# Binder notes: Tox-PL domain-containing protein from *Streptomyces*

The site poses a mixed chemical problem. Its strands offer greasy and aromatic side chains, but histidines, acids and bases lie among them, and the loops around the edge are partly charged and partly glycine. A binder has to cover the greasy ground without burying unpaired charge, and meet the polar groups without wasting contact.

The target is the Tox-PL domain-containing protein from *Streptomyces*, possibly one domain of it: MPPEVLGLKDRPKGHYDMVNSYDDVIRDLQARGEGSRSVMYISRPDGSAHVFNAVNTPHGVVFLDGQSGTLGVLEKNVSSIGHIPYRDGVK

The starting design is a 68-residue minibinder: QEYEFSLKEARRAYKQRVKNAKKAEKAIKKDPNISPELRELLFDVLREGVEVLAEELEEVREEQEAAQ

Folding the sequences together gives this model.
């Protein structure tokens, strides 16, 4: 799925990165510096998708997924995880 | 089902993203461990994500109409 359809103006080169875990996203954003941001994309076994954001804050990477009513509660029953870093931070 | 780039699915993703952003704002407001400075950053990210997505959705719509 091309991330451009999801409205990313400062898109990275190429496709979004398919990763193995949310920890891969954390490491990438930390390497990009404080304030770095990405679009998270997950797919579920039923074929649906869920899109949210991640941001590297002074207190660590925060996943801005509000669907459970509490931040940081990340779905584990997913078919794929990907992200697009769209803004680098400051080191 | 894999996520595909159709205008209909892009609109659904936009609506879901806006709904998720509103829920995330409420969760941030009620969390006593989130400082005012962190809260402002998180709101900035949420607003940016919705605005960027709305602009890209409009571009996809215009491109598909021009191709038809």
């Amino acid at each position: 799925m091309p991330p451009e359809v999801l409205g990313l103006k400062d898109r990275p080169k190429g496709h979004y990165d398919m990763v193995n875990s949310y920890d891969d996203v954390i490491r990438d954003l930390q390497a990009r510096g404080e304030g770095s941001r990405s679009v998270m994309y997950i797919s579920r076994p039923d074929g649906s998708a869920h899109v949210f954001n991640a941001v590297n804050t002074p207190h660590g990477v925060v996943f801005l997924d509000g669907q459970s009513g509490t931040l940081g509660v990340l779905e584990k029953n997913v078919s794929s995880i990907g992200h697009i870093p769209y803004r680098d931070g400051v080191k | 089902q894999e996520y595909e780039f159709s205008l209909k699915e892009a609109r659904r993703a936009y609506k879901q993203r806006v709904k998720n952003a509103k829920k995330a704002e409420k969760a941030i407001k009620k969390d006593p461990n989130i400082s005012p400075e962190l809260r402002e950053l998180l709101f900035d990210v949420l607003r940016e994500g919705v605005e960027v997505l709305a602009e890209e959705l409009e571009e996809v719509r215009e491109e598909q109409e021009a191709a038809q």

The binder has a short N-terminal strand and two long helices. At the start, V45 and L46 on helix 2 rest against target L64, E48 pairs with target R37 and R87, and N20 on helix 1 meets target H50 and G66.

Everything here, structures and binding effects alike, is computed rather than measured, and may be mistaken. Each step is compared with the parent, the best design at that point.

## 1. Y3→K and L38→F

Y3, on the N-terminal strand, has no lasting contact with the target. L38, at the start of helix 2, sits against target T57. The step changes both.

Our model suggests that Y3→K with L38→F greatly enhances recognition of the target, and the double mutant becomes the parent.

The binder settles into a shifted pose. K3 now pairs backbone to backbone with target Y16 and lies against M18 and Y41, while F38 still covers T57. The new strand pairing probably helps, but it comes from the backbone, so it can't be credited to lysine itself, and the two mutations aren't separated.

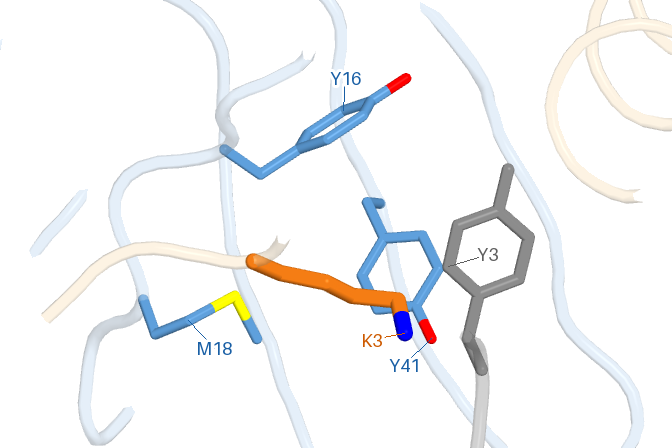
Close-up of Y3→K, with the old binder laid onto the new pose: old side chain gray, new one orange, target residues Y16, M18 and Y41 blue. In every panel, a dashed line is a polar contact in that particular model; the discussion ignores those that don't recur across predictions.

## 2. N20→D, L53→M and E56→V

N20, on helix 1, touches target G66 and Q67. On helix 2, L53 lies against target V39 and V51, and E56 forms a salt bridge with R11, hydrogen-bonds to the backbone of G14 and touches I84.

Binding strength for the N20→D, L53→M, E56→V variant seems, by prediction, higher than for the parent, and it takes over as parent.

D20 keeps the G66 and Q67 contacts but brings its negative charge near target D65. M53 holds V51 only, and V56 has little more than a graze of G14 and I84. On paper the interface gets thinner, so the contacts don't explain the gain.

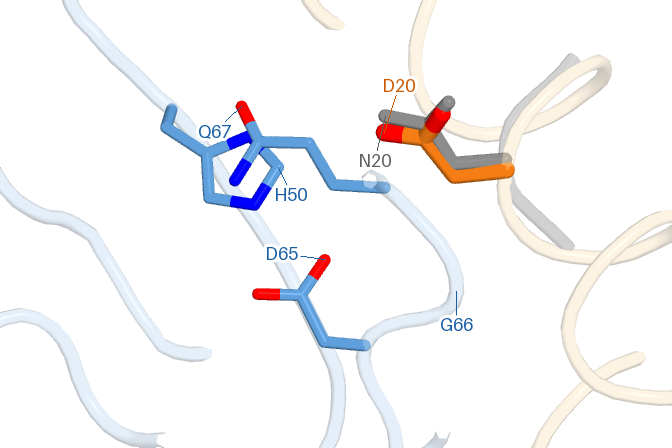
Close-up of N20→D with target residues H50, D65, G66 and Q67.

## 3. F5→L, D20→K, F38→L and L46→S

F5, in the loop after the strand, pairs by backbone with target G14 and covers G14, Y16, Y41 and I84. D20 touches G66 and Q67 near D65, F38 covers T57 and H59, and L46 on helix 2 sits on L64.

Predicted outcome for the F5→L, D20→K, F38→L, L46→S variant: binder likely much looser than the parent, which stays in place.

L5 keeps the backbone pairing but only Y16 and Y41 beneath its side chain. K20 turns to H50, with a hydrogen bond, and leaves G66 and Q67. L38 loses H59, and S46 has almost nothing left on L64. A likely contributor is the small polar serine where a greasy leucine met a greasy partner, though four mutations share the loss.

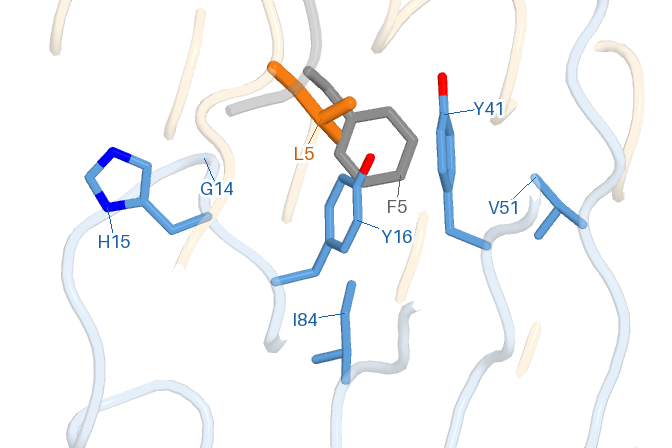
Close-up of F5→L with target residues G14, H15, Y16, Y41, V51 and I84.

## 4. F5→I, E9→F, Q16→N and R17→M

F5 holds the same contacts as before. On helix 1, E9 hydrogen-bonds to target Y41, and Q16 only brushes A49 and H50. R17 hydrogen-bonds to N53 and to the backbone of V51, L64 and D65, and lies against V51 and F52.

Variant F5→I, E9→F, Q16→N, R17→M, scored against the target: no real change in predicted affinity. The parent is kept.

I5 loses its lasting contacts, and F9 finds only a faint touch at L6. N16 gains hydrogen bonds to H50 and the backbone of V51, while M17 gives up R17's hydrogen bonds for greasy contact with V39, V51 and F52. Gains on helix 1 may offset the loss in the loop.

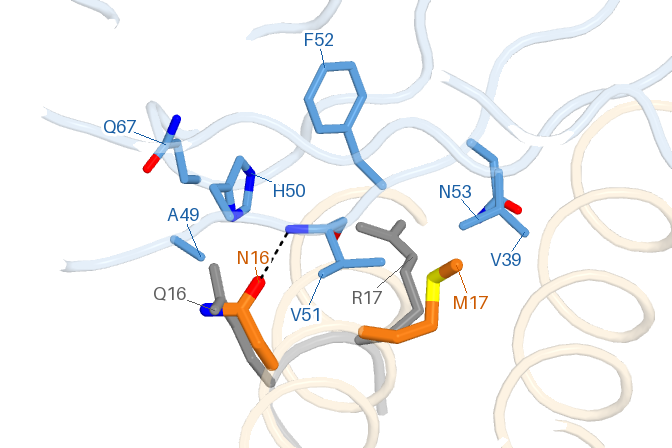
Close-up of R17→M and Q16→N with target residues V39, A49, H50, V51, F52, N53 and Q67.

## 5. E9→Q, Q16→D, R17→S and E37→G

E9, Q16 and R17 start from the contacts described in step 4. E37, near the start of helix 2, has no lasting contact with the target.

Our model suggests that E9→Q, Q16→D, R17→S and E37→G together enhance recognition of the target, and this variant becomes the parent.

Q9 hardly meets Y41. D16 hydrogen-bonds to H50 and the backbone of V51, S17 keeps only V51, and G37 still touches nothing. D20, unchanged, gains hydrogen bonds to H50 and the backbone of Q67. N16 made the same bonds in step 4 without a gain, so they don't account for this result alone.

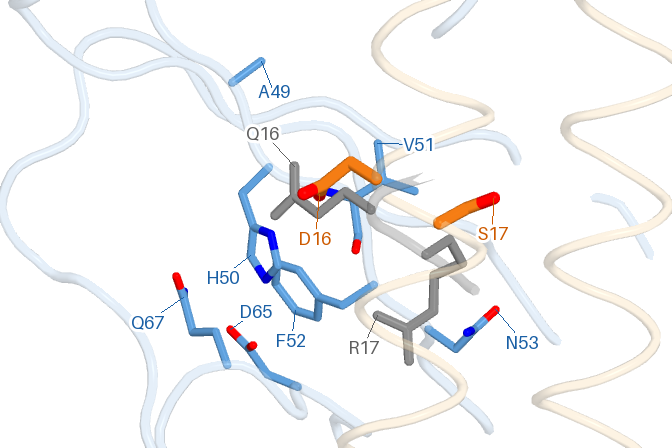
Close-up of R17→S and Q16→D with target residues A49, H50, V51, F52, N53, D65 and Q67.

## 6. K3→A, A27→G, L42→M and E59→Q

K3 pairs by backbone with target Y16 and lies against Y16 and M18. A27 on helix 1 touches L71. On helix 2, L42 sits on L64 and E59 rests on K13.

Binding strength for the K3→A, A27→G, L42→M, E59→Q variant seems level with the parent's in the prediction, so nothing carries forward.

A3 keeps every one of K3's contacts. G27 loses L71, M42 reaches both L64 and L71, and Q59 adds a hydrogen bond to the backbone of G14. The strand pairing probably survives because it doesn't depend on the side chain.

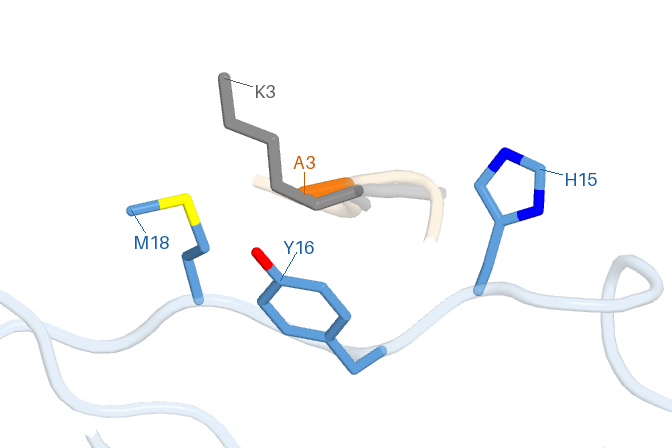
Close-up of K3→A with target residues H15, Y16 and M18.

## 7. E2→T, K3→V, V45→I and M53→F

E2, on the strand, leans on target H15 with its negative charge near D17. K3 is as in step 6. On helix 2, V45 fills a patch formed by R37, N53, V55 and L64, and M53 covers V39 and V51.

Predicted outcome for the E2→T, K3→V, V45→I, M53→F variant: binder likely on par with the parent, which remains.

T2 keeps H15 and removes the like charge near D17. V3, I45 and F53 keep the contacts of the residues they replace. On helix 2, greasy side chains have been exchanged for other greasy ones, which probably explains why so little changes.

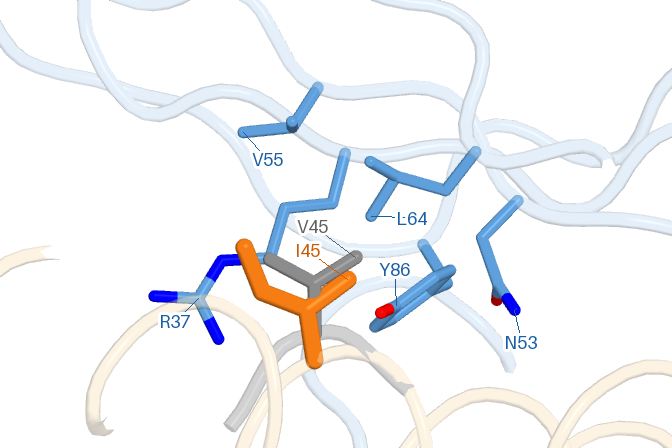
Close-up of V45→I with target residues R37, N53, V55, L64 and Y86.

## 8. K23→G and A27→D

Both residues are on helix 1, facing the target's glycine-containing loop. K23 lies against G66, and A27 against L71.

Variant K23→G, A27→D, scored against the target: no clear change in predicted affinity. The parent stands.

G23 has only a trace of contact with G66, while D27 touches G69 and L71. Elsewhere, E2 leaves H15 and D20 loses its hydrogen bond to the backbone of Q67. Both mutated residues had small contacts to begin with, so there was probably little to lose.

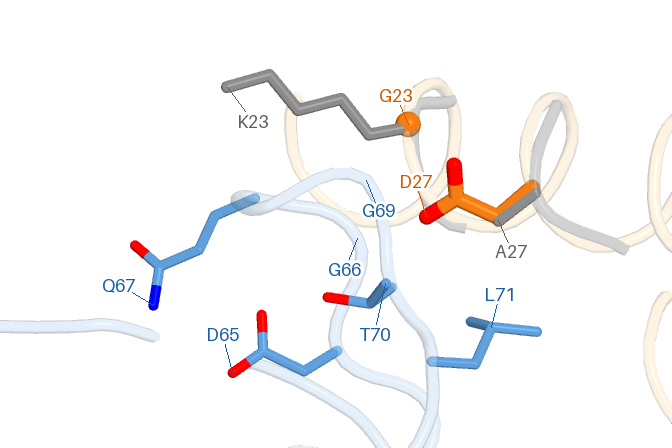
Close-up of A27→D and K23→G with target residues D65, G66, Q67, G69, T70 and L71.

## 9. Q9→S, I34→M, E55→S and E63→D

Q9 skims target Y41, and I34, in the loop between the helices, skims L71. On helix 2, E55 forms a salt bridge with K13, while E63, near the C-terminus, meets nothing.

Our model suggests that Q9→S, I34→M, E55→S and E63→D together do not noticeably affect recognition of the target. The parent is unchanged.

S55 drops the salt bridge and all lasting contact. S9 is as faint as Q9, M34 loses its touch, and D63 only nears K13. A lone salt bridge may add little, since both charges must give up water to form it.

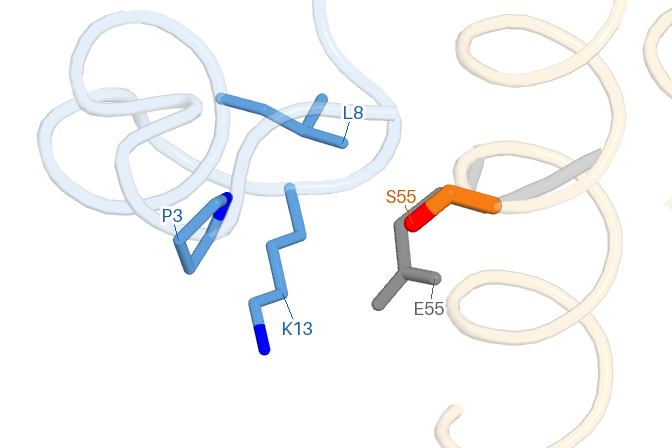
Close-up of E55→S with target residues P3, L8 and K13.

## 10. D16→I, A24→T and V45→H

D16 hydrogen-bonds to target H50 and the backbone of V51. A24, also on helix 1, lightly meets L64, G66 and L71. V45 fills the R37, N53, V55 and L64 patch.

Binding strength for the D16→I, A24→T, V45→H variant seems lower than for the parent in the prediction, so the parent is retained.

I16 swaps hydrogen bonds for contact with A49, H50 and V51. T24 gains L64 and a hydrogen bond to the backbone of G66. H45 hydrogen-bonds to R37 but loses N53 and L64. A polar ring in place of a greasy valine is a plausible cause, though the mutations aren't separated.

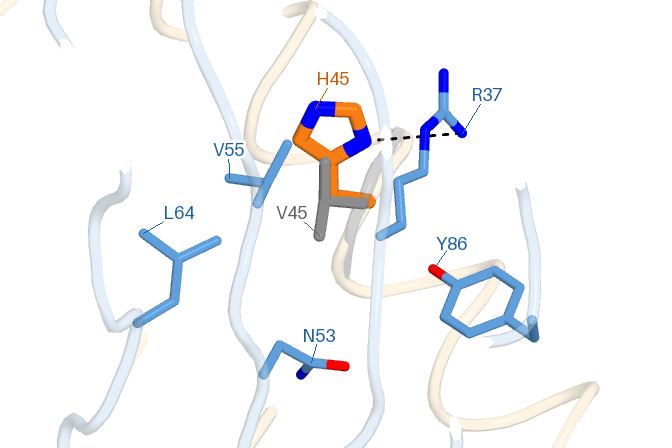
Close-up of V45→H with target residues R37, N53, V55, L64 and Y86.

## 11. D16→L and E59→R

D16 has the hydrogen bonds described in step 10. E59, toward the end of helix 2, rests on target K13.

Predicted outcome for the D16→L, E59→R variant: binder likely on par with the parent, which stays.

L16 trades those hydrogen bonds for greasy contact with A49 and V51, and D20 loses its own bonds to H50 and Q67. R59 lies against R11 and K13, with its positive charge close to R11's. Unchanged E55 now pairs with R11. Greasy contact at position 16 may make up for the lost hydrogen bonds.

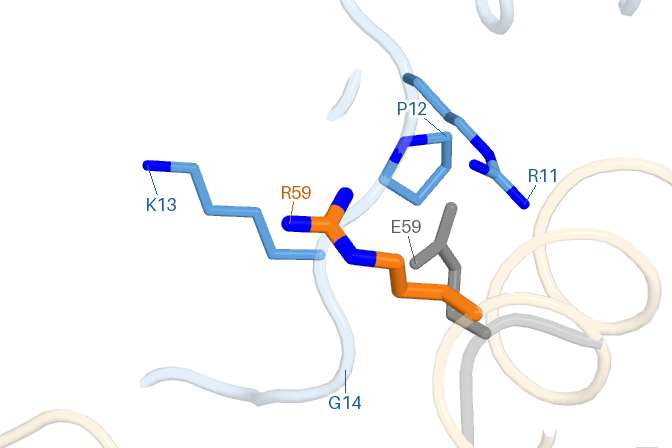
Close-up of E59→R with target residues R11, P12, K13 and G14.

## 12. E2→M, D20→R, V56→Y and V60→N

E2 leans on H15 near D17. D20 is a hub: it hydrogen-bonds to H50 and the backbone of G66 and Q67, and touches V51, F52 and D65. On helix 2, V56 lightly meets K13, G14 and I84, and V60 only G14.

Variant E2→M, D20→R, V56→Y, V60→N, scored against the target: a large predicted loss in affinity. None of the four is kept.

M2 holds H15, Y56 rests on G14, and N60 touches nothing. R20 still hydrogen-bonds to H50 and Q67, but loses G66, F52 and D65 and comes near the positive charge of target R44. That clash of like charges is a likely contributor; K20 was also part of a large loss in step 3.

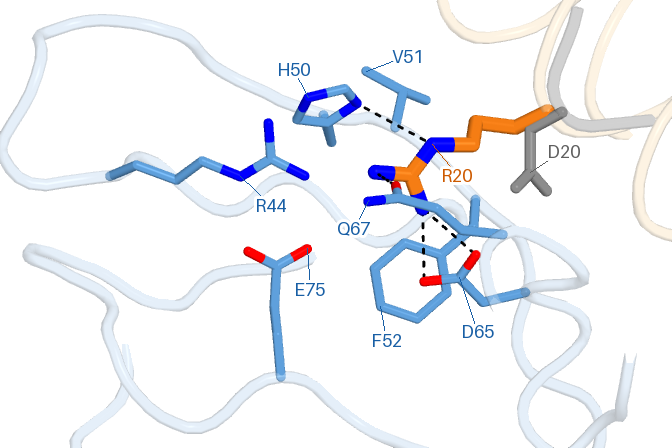
Close-up of D20→R with target residues R44, H50, V51, F52, D65, Q67 and E75.

## 13. Q1→N and Q9→E

Q1, at the start of the strand, pairs by backbone with target M18. Q9, on helix 1, has a faint contact with Y41.

Our model suggests that Q1→N with Q9→E does not noticeably affect recognition of the target, and the parent holds.

N1 keeps the backbone pairing, and E9 is as loosely placed as Q9. Neither side chain did much at the interface, which probably accounts for the result.

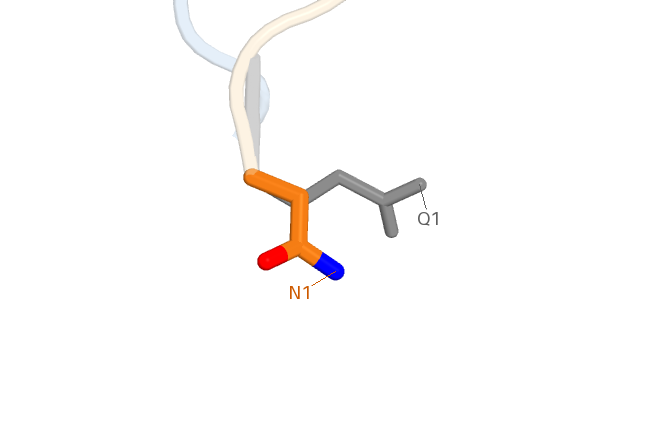
Close-up of Q1→N, with no target residue close enough to be drawn.

## 14. K3→A and V60→A

K3 pairs by backbone with Y16 and lies against Y16 and M18. V60, late in helix 2, just reaches G14.

Binding strength for the K3→A, V60→A variant seems level with the parent's in the prediction, and the parent stays.

A3 again keeps the pairing and both side-chain contacts. A60 loses G14, and neighboring E2 moves from H15 to P12. As in step 6, the strand seems to need its backbone more than lysine's length or charge.

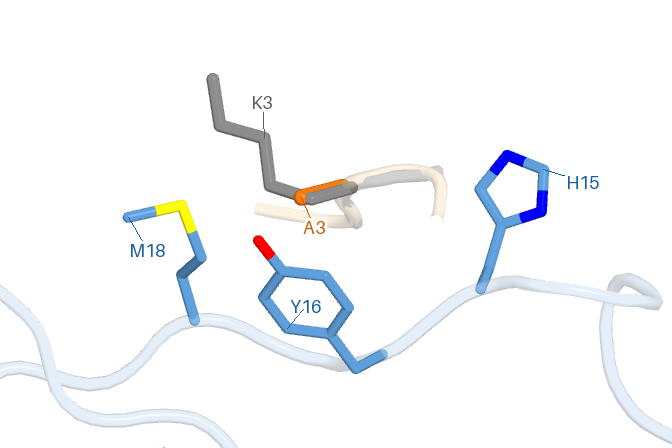
Close-up of K3→A with target residues H15, Y16 and M18.

## 15. K3→G, F5→M, D16→G and E55→V

K3 and D16 have the roles already described. F5 pairs by backbone with G14 and covers G14, H15, Y16, Y41 and I84. E55 forms its salt bridge with K13.

Predicted outcome for the K3→G, F5→M, D16→G, E55→V variant: binder likely on par with the parent. The parent remains.

G3 keeps only the backbone pairing, M5 keeps its own pairing plus Y16 and Y41, and G16 nearly loses V51. V55 moves onto P3 and L8. Unchanged D44 gains a salt bridge with R37, which may offset some of the losses.

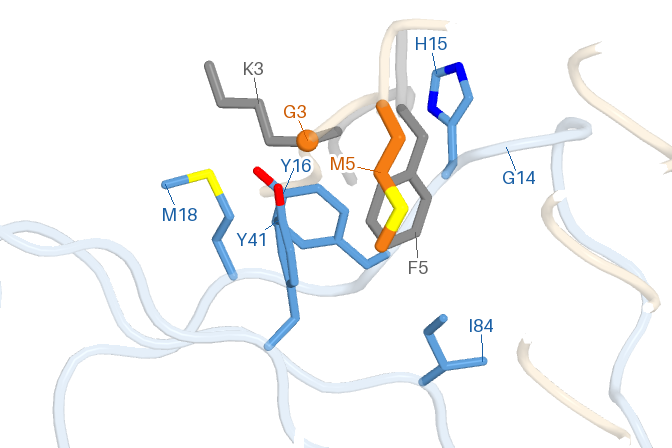
Close-up of F5→M and K3→G with target residues G14, H15, Y16, M18, Y41 and I84.

## 16. E2→R, F5→L and E51→T

E2 leans on H15 near D17, and F5 covers the same five residues as in step 15. E51, on helix 2, has no lasting contact.

Variant E2→R, F5→L, E51→T, scored against the target: no clear change in predicted affinity, so the parent is kept.

R2 forms a salt bridge with D17 and touches P12. L5 keeps its backbone pairing, Y16 and Y41, and T51 stays idle. The attraction gained at D17 may balance the contact lost with phenylalanine.

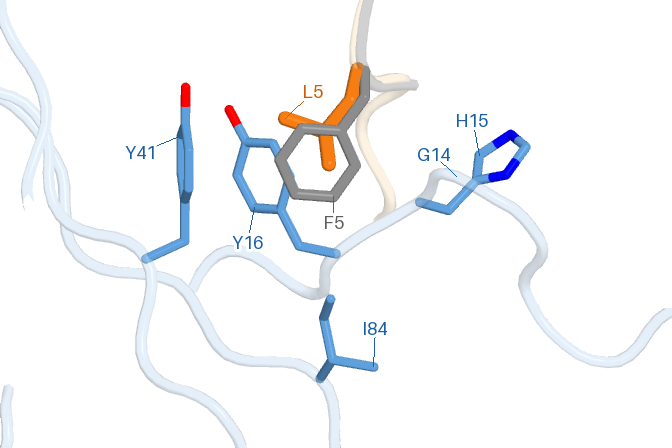
Close-up of F5→L with target residues G14, H15, Y16, Y41 and I84.

## 17. E4→P, S17→L, F38→Y and E63→A

E4, on the strand, hydrogen-bonds to H15 and leans on it. S17 touches V51, F38 covers T57 and H59, and E63 is free of the target.

Our model suggests that E4→P, S17→L, F38→Y and E63→A together do not noticeably affect recognition of the target. The parent holds.

P4 stays on H15 without the hydrogen bond. L17 spreads over V39, V51 and F52, Y38 keeps both of F38's partners, and A63 remains free. Tyrosine probably fits because it preserves the aromatic ring.

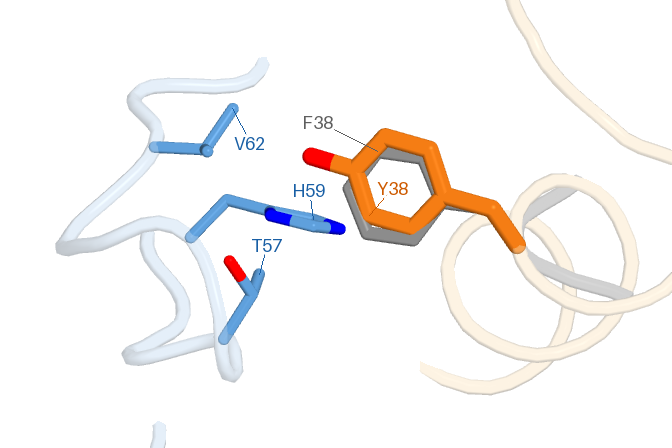
Close-up of F38→Y with target residues T57, H59 and V62.

## 18. Q1→A, E2→N, V45→A and E55→K

Q1 pairs by backbone with M18, E2 leans on H15, V45 fills its four-residue patch, and E55 pairs with K13.

Binding strength for the Q1→A, E2→N, V45→A, E55→K variant seems level with the parent's in the prediction. Nothing carries forward.

A1 lies against Y16, and its backbone hydrogen-bonds to D17. N2 has only loose contacts, A45 keeps R37 and V55, and K55 moves onto P3 and L8. Alanine is smaller than valine but still nonpolar, which may be why this patch tolerates it.

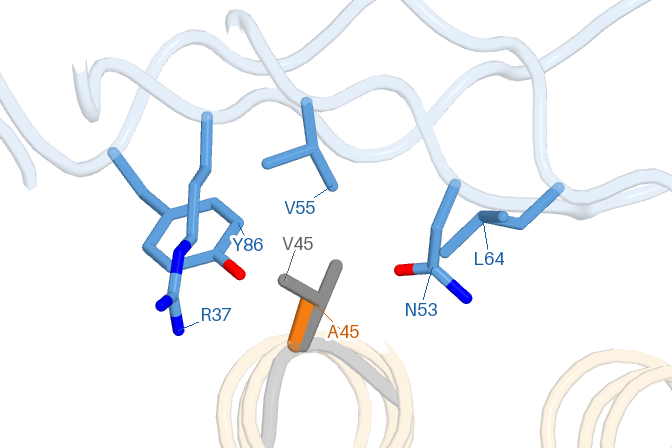
Close-up of V45→A with target residues R37, N53, V55, L64 and Y86.

## 19. E2→I, E55→N and E63→D

E2 leans on H15 near D17, E55 forms a salt bridge with K13, and E63 is clear of the target.

Predicted outcome for the E2→I, E55→N, E63→D variant: binder likely on par with the parent, which is kept.

I2 holds H15 without a charge near D17. N55 has only a slight touch at L6, and D63 stays clear. Losing a like-charge neighbor and a salt bridge together may roughly cancel.

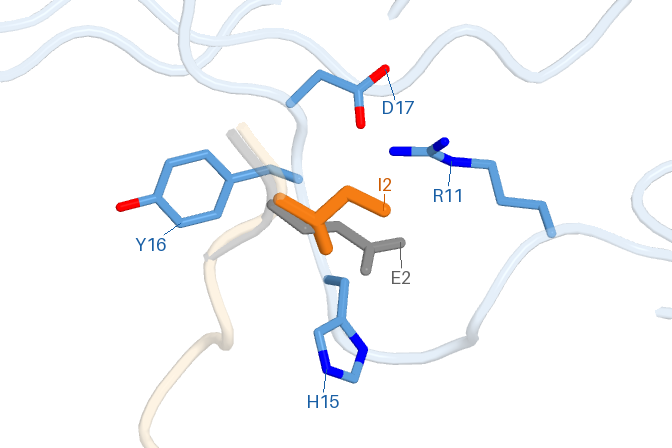
Close-up of E2→I with target residues R11, H15, Y16 and D17.

## The best design

The overall best is the variant from step 5, predicted to bind far better than the starting design: QEKEFSLKQARRAYKDSVKDAKKAEKAIKKDPNISPGFRELLFDVLREGVEVMAEVLEEVREEQEAAQ

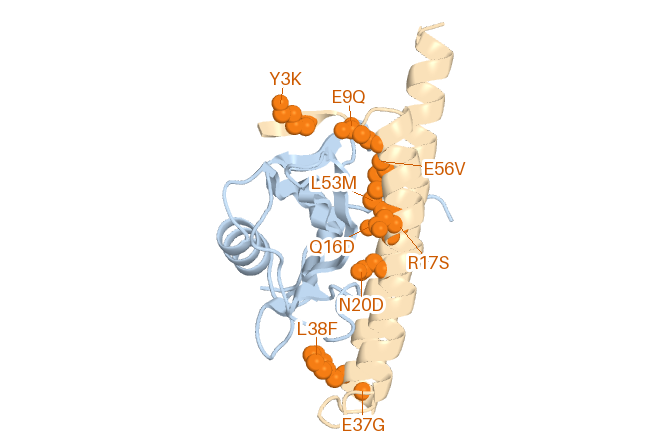
The whole final complex, target pale blue and binder pale orange, with the side chains that differ from the start as orange spheres.

## What this target wants from a binder

The predictions favor an N-terminal strand that pairs by backbone with target Y16 and M18. Side chains there are fairly free: position 3 accepts alanine, valine or glycine in place of lysine, and position 2 accepts many types. Position 5 in the next loop pairs with G14. Phenylalanine gives the widest cover there, but leucine and methionine also appear in variants level with the parent.

On helix 1, position 20 matters most. Aspartate reaches H50, G66 and Q67, and both swaps to a positive side chain came with large predicted losses, though always alongside other mutations. Position 16 is less strict: aspartate hydrogen-bonds to H50 and V51, yet variants with leucine or glycine hold level.

On helix 2, position 45 favors a nonpolar side chain against V55 and L64. Isoleucine and alanine hold level, while histidine appears in a weaker variant. Position 46 probably wants to stay greasy against L64, though serine was tried only in a group. An aromatic at 38 suits T57 and H59. E48, never mutated here, pairs with R37 and R87 and is a sensible residue to keep.

The things to avoid are positive charge at position 20 and, more tentatively, polar side chains at 45 and 46. The salt bridge from position 55 to K13 appears dispensable, so effort is better spent on the helix faces over H50 and L64.